Client: The surface I want to discuss is a patch of strands and loops, with a short helical stretch beside it, on a CheW domain protein from Kangiellaceae. An 84-residue minibinder covers it.

The target, possibly one domain of the full protein, is: MTDTVKDVYSFLIPMIENSLLLPNATVAEIVPFMNVDLAENAESSDDWQIGQIIWRNIKIPVVSLERIQGKKDLGELRRSRIAIVYTLNSNQDVPYVAIMVQGIPRLVPVDEDNGKMLEEELPTGVKAWVDLDGRKALIPDLDLIENMLVERV

The starting binder is: SLEKFLEEGAKFDEELDIDNITDKDKKIIEKLIKEGEKIIKEGSKEFPELKKLYEERKEELKNLEGIDKARFYLDPLLQFMFMQ

Folding the sequences together gives this model.
Amino acid sequence: MTDTVKDVYSFLIPMIENSLLLPNATVAEIVPFMNVDLAENAESSDDWQIGQIIWRNIKIPVVSLERIQGKKDLGELRRSRIAIVYTLNSNQDVPYVAIMVQGIPRLVPVDEDNGKMLEEELPTGVKAWVDLDGRKALIPDLDLIENMLVERV
Amino acid sequence: SLEKFLEEGAKFDEELDIDNITDKDKKIIEKLIKEGEKIIKEGSKEFPELKKLYEERKEELKNLEGIDKARFYLDPLLQFMFMQ
Repeated sequence: MTDTVKDVYSFLIPMIENSLLLPNATVAEIVPFMNVDLAENAESSDDWQIGQIIWRNIKIPVVSLERIQGKKDLGELRRSRIAIVYTLNSNQDVPYVAIMVQGIPRLVPVDEDNGKMLEEELPTGVKAWVDLDGRKALIPDLDLIENMLVERV
Repeated sequence: SLEKFLEEGAKFDEELDIDNITDKDKKIIEKLIKEGEKIIKEGSKEFPELKKLYEERKEELKNLEGIDKARFYLDPLLQFMFMQ
């Protein structure tokens, strides 16, 4: 059967306690954390904006979704990666955001048969919780994140 | 085979307990390293962008062992995929 054209492919990317789910079209690139210019107090503070990265001659803010949710743990920086995503509203001040993630992404098909929305409370920065074949993943609130970054410009 | 290499590597990396690396884990790590070396070598012949990415980060390789070395090969290939 060659009728796979209906499948929407997404990146399922490890986070500290769960996974991050992003449609592949929203992801510009995933790069190692070692290129991040980390803010001096990032590990000791509660701040969700942890630094910046120069990517293709663009300065992009790096955020921790865990910190936005109210957690302090940044995970193991050596194993961390950065998911560079397009902002939804094409804001010229913040055309991209870099999301700190905890591993190597998987490219997975997502449809109504294998993905189910979960009825759970949504922490700040989480648009939805999804169960993908027994894996709990979050869909980030990219509008919120973009607005938070624009306010700091 | 590139997609399969990246999928298998990502799954293994996620499941690996770095504090309790078994002999079975070590065999898988060595297999990932060999596959990564092969894919970069073959891909570099056809794709100058992959060769450039590898050359820019090759010095890091000298000090890497085990899972960190396997992760090195997974990272350049991921970046290459996004450049396509």

How do they meet?

Consultant: All the structures and outcomes here are computed, and none comes from a binding measurement. The patch combines nonpolar residues, including F11, V27, I30, P32, I104 and P105, with the arginines R78, R79, R81, R106 and R135. The binder lays its first and fourth helices across it. Its A10, L74, L78 and F82 rest on the nonpolar part, while its E14, D68 and D75 form salt bridges to arginines.

Client: What does E14A do, in the binder's first helix?

Consultant: It ranks worse than the starting design. E14 bridges to the target's R106 and R135, and with alanine the binder has no dependable predicted placement. A methyl group offers those arginines neither charge nor reach, which probably explains the loss.

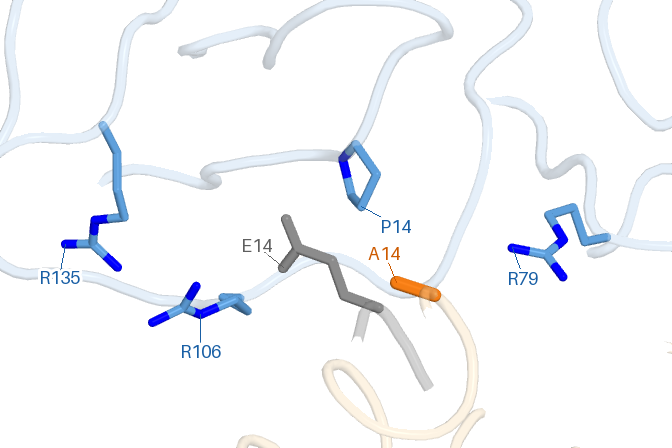
E14A near target P14, R79, R106 and R135, with the old side chain gray, the new one orange and the target's residues blue. Dashes in these pictures mark polar contacts in a single prediction; some don't hold up in repeat predictions, and the text doesn't count them.

Client: And A10S, a turn earlier?

Consultant: This mutant also ranks worse. A10 sits against the target's I104, whereas serine leaves the docking uncertain. The two are similar in size, so I suspect a hydroxyl is poorly suited to this nonpolar contact.

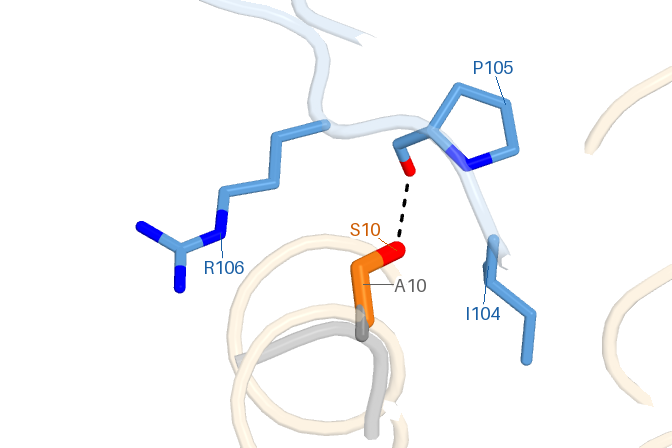
A10S beside target I104, P105 and R106.

Client: How about L6M together with L74Q?

Consultant: The pair ranks worse. L6, in the first helix, has no lasting contact with the target, while L74, in the fourth, leans on the target's I104. No clear binding arrangement emerges for the mutant. A polar amide replacing that leucine is a plausible cause, but I can't separate it from L6M.

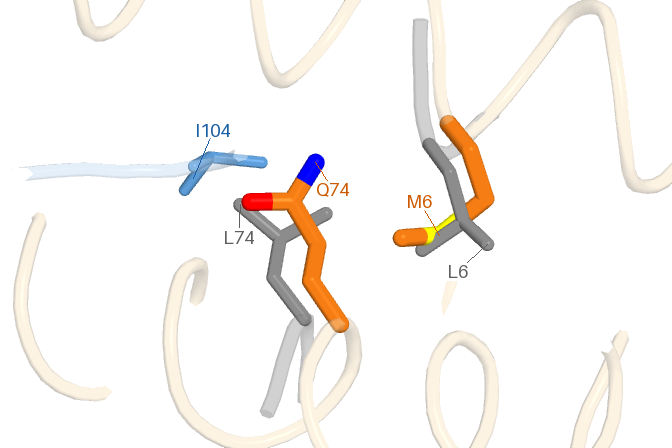
L74Q and L6M, shown with target I104.

Client: What happens with A10E?

Consultant: It ranks worse, and the alanine's contact with the target's I104 gives way to an unresolved complex. Glutamate might seem a good match for the target's nearby R106, but together with the serine result, this suggests a spot that prefers a small nonpolar side chain.

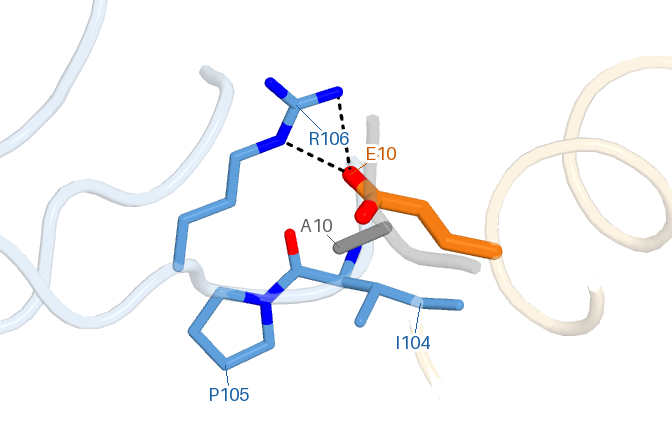
A10E with target I104, P105 and R106.

Client: Suppose we combine E7S and L74R.

Consultant: That gives a worse-ranking design, whose position on the target is unreliable. E7, in the first helix, has no regular partner in the starting complex. Arginine at 74 puts a charge where leucine meets the target's I104, on an already positive surface. Both polar replacements of L74 thus accompany a loss, though neither comes alone.

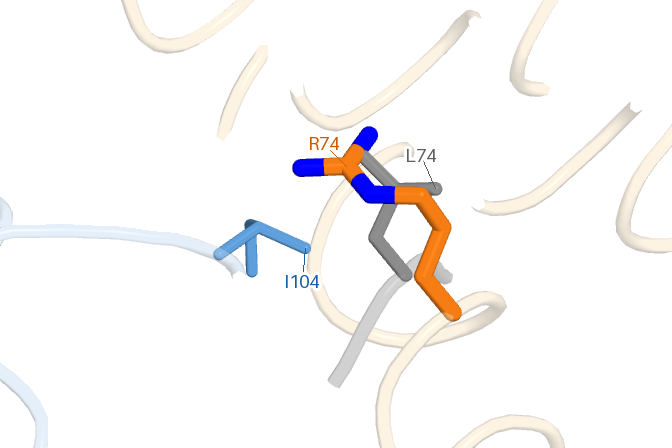
L74R and target I104.

Client: What about E60F with R71Q?

Consultant: Together they rank worse. E60, in the third helix, lies against the target's M34. R71, in the fourth, rests on the target's R79, with its charge close to both R79 and R81. Removing that repulsion sounds helpful, yet the mutant finds no convincing placement, and either replacement could be responsible.

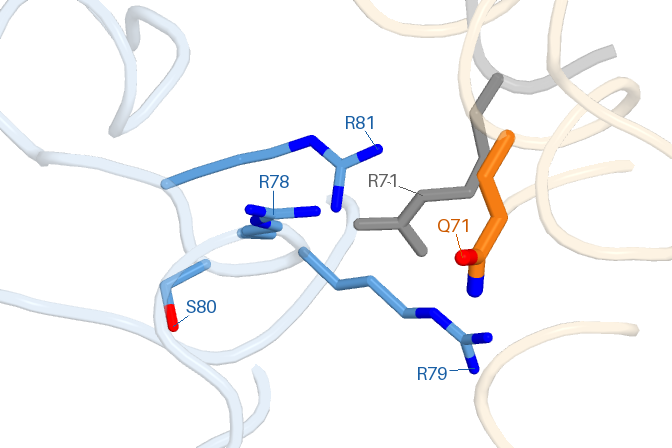
R71Q among target R78, R79, S80 and R81.

Client: And E14R with L78F?

Consultant: The ranking is worse, and the predicted docking is doubtful. Reversing the charge at 14 should turn attraction to the target's R106 and R135 into repulsion. Phenylalanine also adds bulk where L78 meets the target's P105, although its own effect is unknown.

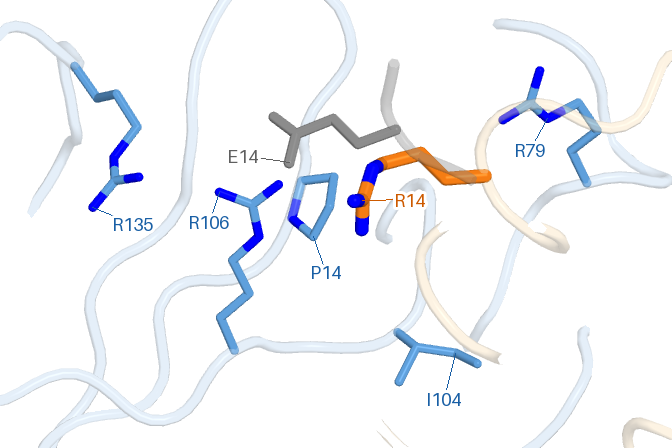
E14R near target P14, R79, I104, R106 and R135.

Client: How does I18L fare, in the loop after the first helix?

Consultant: It ranks better and becomes the best design so far. Isoleucine only grazes the target's E76, while leucine settles against E76, R78 and R79. Branching farther from the backbone may let it fit along the nonpolar stems of these charged residues.

Elsewhere, the binder's E7 and D19 gain salt bridges to the target's R106 and R78 respectively, and the binder's R71 hydrogen-bonds to the backbone of R78. The binder's K11 and F82 lose their respective contacts with the target's R106 and E29.

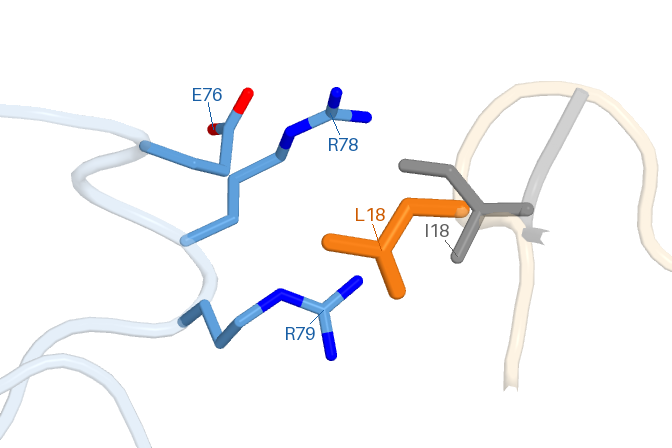
I18L alongside target E76, R78 and R79.

Client: With I18L carried forward, what do E14R and L18T do?

Consultant: They rank far worse than the best design so far, with no trustworthy arrangement of the complex. Arginine again opposes the target's R106 and R135, and threonine is shorter and more polar than the leucine lying on the target's E76, R78 and R79. Both changes may contribute.

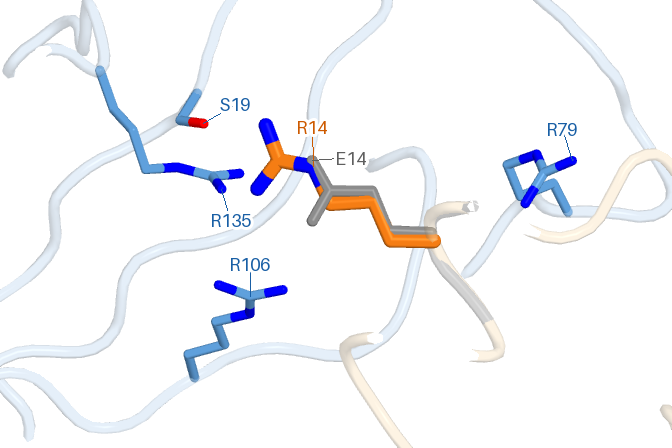
E14R with target S19, R79, R106 and R135, the mutant overlaid on the earlier design's pose.

Client: And E14Y with L18M?

Consultant: That combination ranks worse, and where it would sit is unclear. Tyrosine cannot reproduce the salt bridges to the target's R106 and R135. Methionine keeps position 18 nonpolar but changes its shape. Since losing E14 is harmful by itself, this says little about methionine.

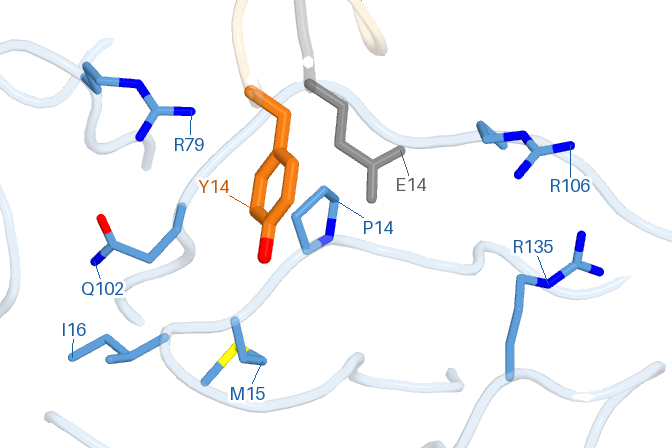
E14Y amid target P14, M15, I16, R79, Q102, R106 and R135.

Client: What does L18H do alone?

Consultant: Histidine ranks worse than leucine. The packing on the target's E76, R78 and R79 is replaced by an ill-defined complex. I infer that a flat, polar ring fits their stems less well than leucine's branched tip.

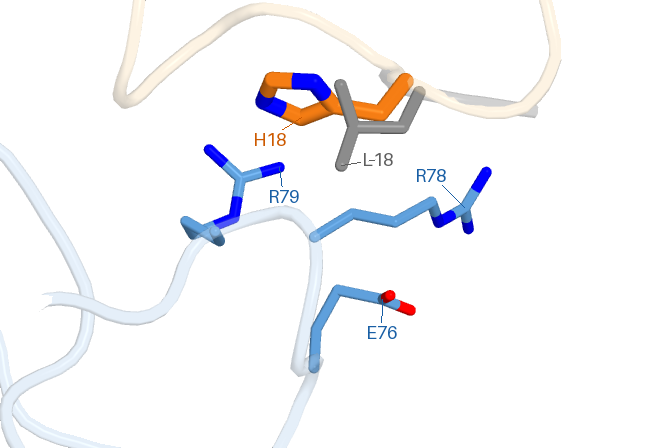
L18H with target E76, R78 and R79, the mutant superimposed on the earlier design's pose.

Client: How about D13F, in the first helix?

Consultant: It ranks worse, without a reliable docking. D13 touches the target's I104 and makes a backbone hydrogen bond to the target's R79. Phenylalanine could in principle keep both, so the trouble may be its bulk or the loss of negative charge near the arginines.

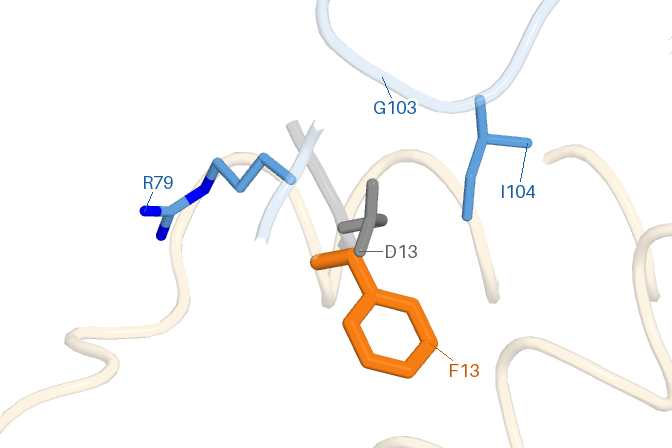
D13F next to target R79, G103 and I104.

Client: And I67L, in the fourth helix?

Consultant: This one ranks better, so it joins I18L in the best design so far. Neither side chain at 67 touches the target consistently in this comparison, though the binder's L78 gains a contact with the target's F11. Leucine generally suits helices better than isoleucine, but the contacts don't establish a cause.

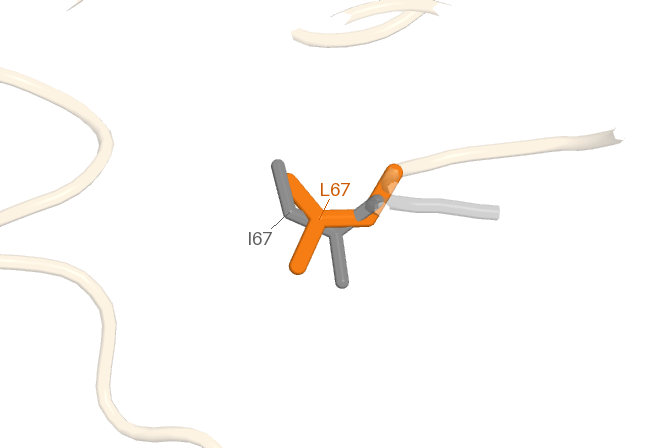
I67L, with no target residue near enough to draw.

Client: What comes of L16W with L18D, both in the loop?

Consultant: The mutant ranks worse, and the binder shifts on the target. L16 makes a backbone hydrogen bond to the target's R79, which tryptophan does not keep. Aspartate at 18 bridges to the target's R78 and R79, but also brings its charge close to E76.

The binder's R71, D75 and L78 gain packing on the target's R79, P32 and I30 respectively, while its E7, D19 and R57 lose salt bridges to the target's R106, R78 and E29. New salt bridges evidently don't guarantee a better design, though the blame can't be assigned to one replacement.

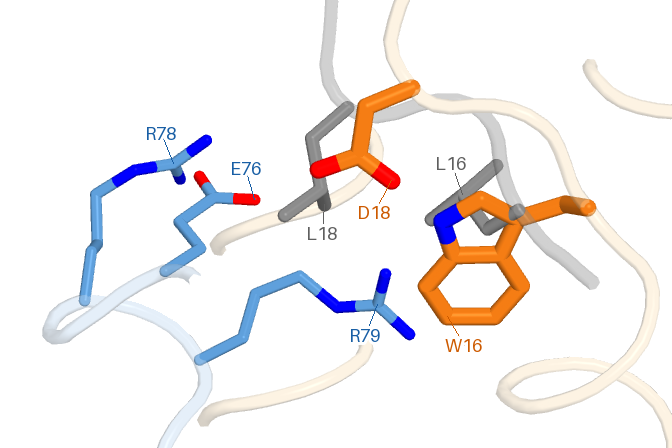
L18D and L16W with target E76, R78 and R79.

Client: What about L32I in the second helix, with P76I in the fourth?

Consultant: The pair ranks better, and both are carried forward. Neither position holds a steady contact with the target, before or after. The binder's D13 gains a salt bridge to the target's R81, its E14 meets the target's P14, and its L78 trades the target's F11 for I30. The binder's R57 and Q79 both let go of the target's E29.

Replacing proline restores a backbone hydrogen-bond donor and might regularize the helix carrying L74, D75 and L78. That is an inference, and L32I may matter too.

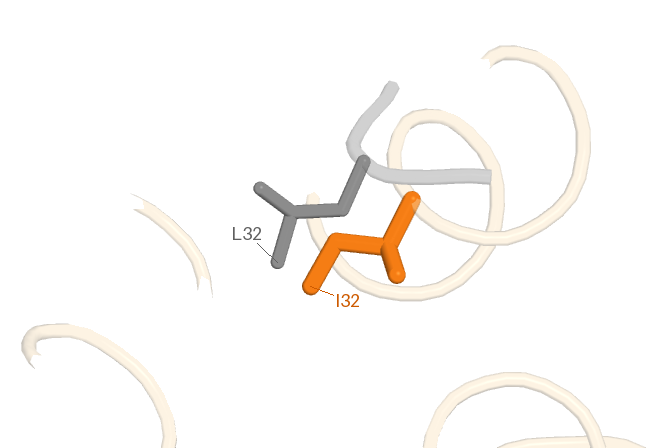
L32I, with no target residue within drawing range.

Client: And G9A, in the first helix?

Consultant: It ranks far worse than the best design so far. Glycine just brushes the target's I104, and alanine makes no persistent contact. The binder's L74 comes off I104, its D13 loses the bridge to the target's R81, and its E14 leaves the target's P14, although its Q79 regains the target's E29. Alanine usually favors a helix, but here even a methyl group may disturb how the binder's helices sit together.

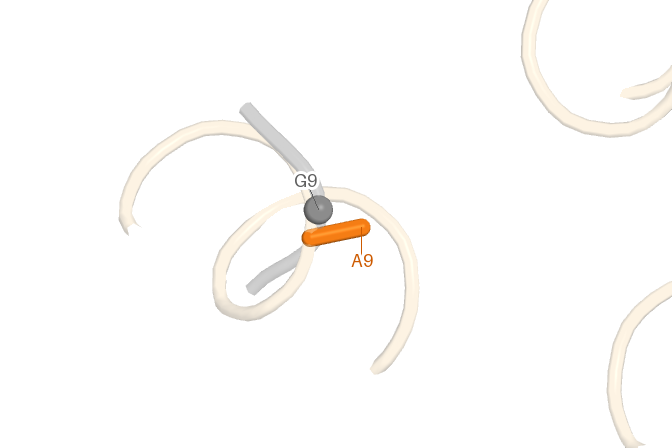
G9A, shown without target residues because none is close enough.

Client: How do L2P and R71Y fare together?

Consultant: They rank better and enter the best design so far. Position 2, at the start of the first helix, stays clear of the target. R71 hydrogen-bonds to the backbone of the target's R78 but holds a positive charge near R79 and R81, whereas tyrosine only skims these arginines.

The binder's D68 gains a bridge to the target's R78, and its D13 switches from the target's R81 to R79. Its E14 and L18 lose packing on the target's P14 and R78 respectively. Reduced repulsion may help, but R71Q also removes the charge and ranks worse in its pairing, so neither charge nor tyrosine can be given the credit.

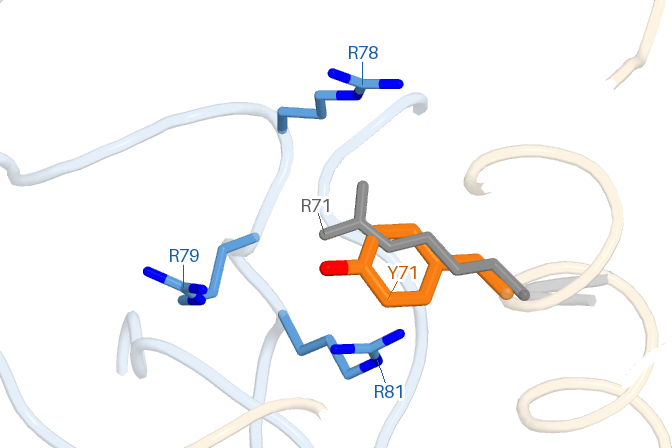
R71Y beside target R78, R79 and R81.

Client: What does N63E do, in the third helix?

Consultant: It ranks about the same and is not kept. Neither asparagine nor glutamate engages the target steadily, so the added negative charge apparently has nothing to work on.

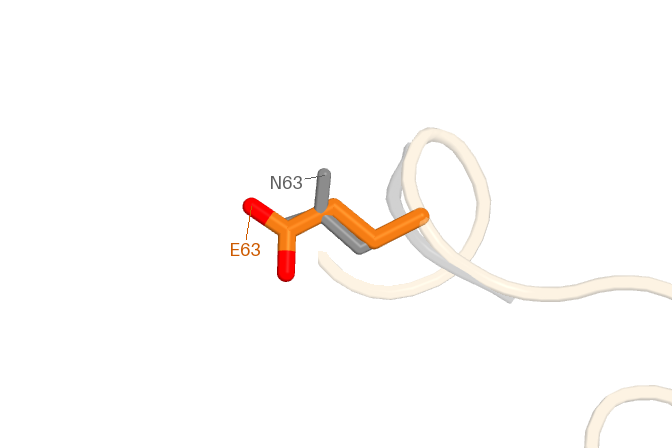
N63E, with no target residue close enough to show.

Client: And D75Y with L78Q, in the fourth helix?

Consultant: These rank far worse. Tyrosine keeps D75's contact with the target's P32, but exchanges the salt bridge to R81 for packing and a hydrogen bond. Glutamine keeps L78's contact with the target's P105 but loses I30.

The binder's D68 also loses its bridge to the target's R78. Its L18 and D19 pick up that arginine and its Y71 reaches the target's I104, without making up the difference. Losing a charge pair and putting an amide on a nonpolar surface could both be costly.

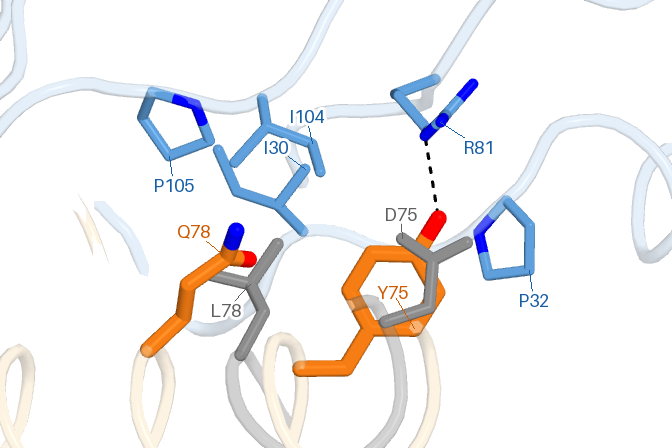
D75Y and L78Q with target I30, P32, R81, I104 and P105.

Client: Which design comes out best overall?

Consultant: The one carrying L2P, I18L, L32I, I67L, R71Y and P76I. It ranks far better than the start, and its interface is predicted with confidence.

Its sequence is: SPEKFLEEGAKFDEELDLDNITDKDKKIIEKIIKEGEKIIKEGSKEFPELKKLYEERKEELKNLEGLDKAYFYLDILLQFMFMQ

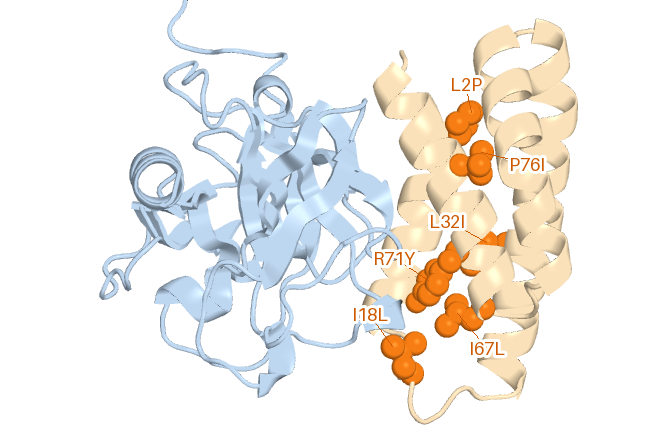
The whole final complex, with the target pale blue, the binder pale orange and the side chains that differ from the start as orange spheres.

Client: So what does this target want from a binder?

Consultant: The predictions favor nonpolar packing flanked by acidic side chains. In the final model, the binder's A10 and L74 cover the target's I104, its L78 covers I30 and P105, its M81 meets F11, and its F82 lies on F11 and the stretch from V27 to I30. Among the binder's acids, E14 pairs with the target's R106 and R135, E7 with R106, D13 with R79, D68 with R78 and D75 with R81. In the binder's loop, L16 makes a backbone hydrogen bond to the target's R79 and L18 rests on E76 and R79, while L67 in the fourth helix now touches the target's R78.

Single replacements give the firmest support to glycine at binder position 9, alanine at 10, aspartate at 13, glutamate at 14 and leucine at 18 and 67. The predictions disfavor a methyl at 9, polar groups at 10, an aromatic ring at 13 and loss of the charge at 14. Paired replacements suggest, less certainly, keeping 74 and 78 as leucines and 75 acidic, and avoiding arginine at 71 and proline at 76.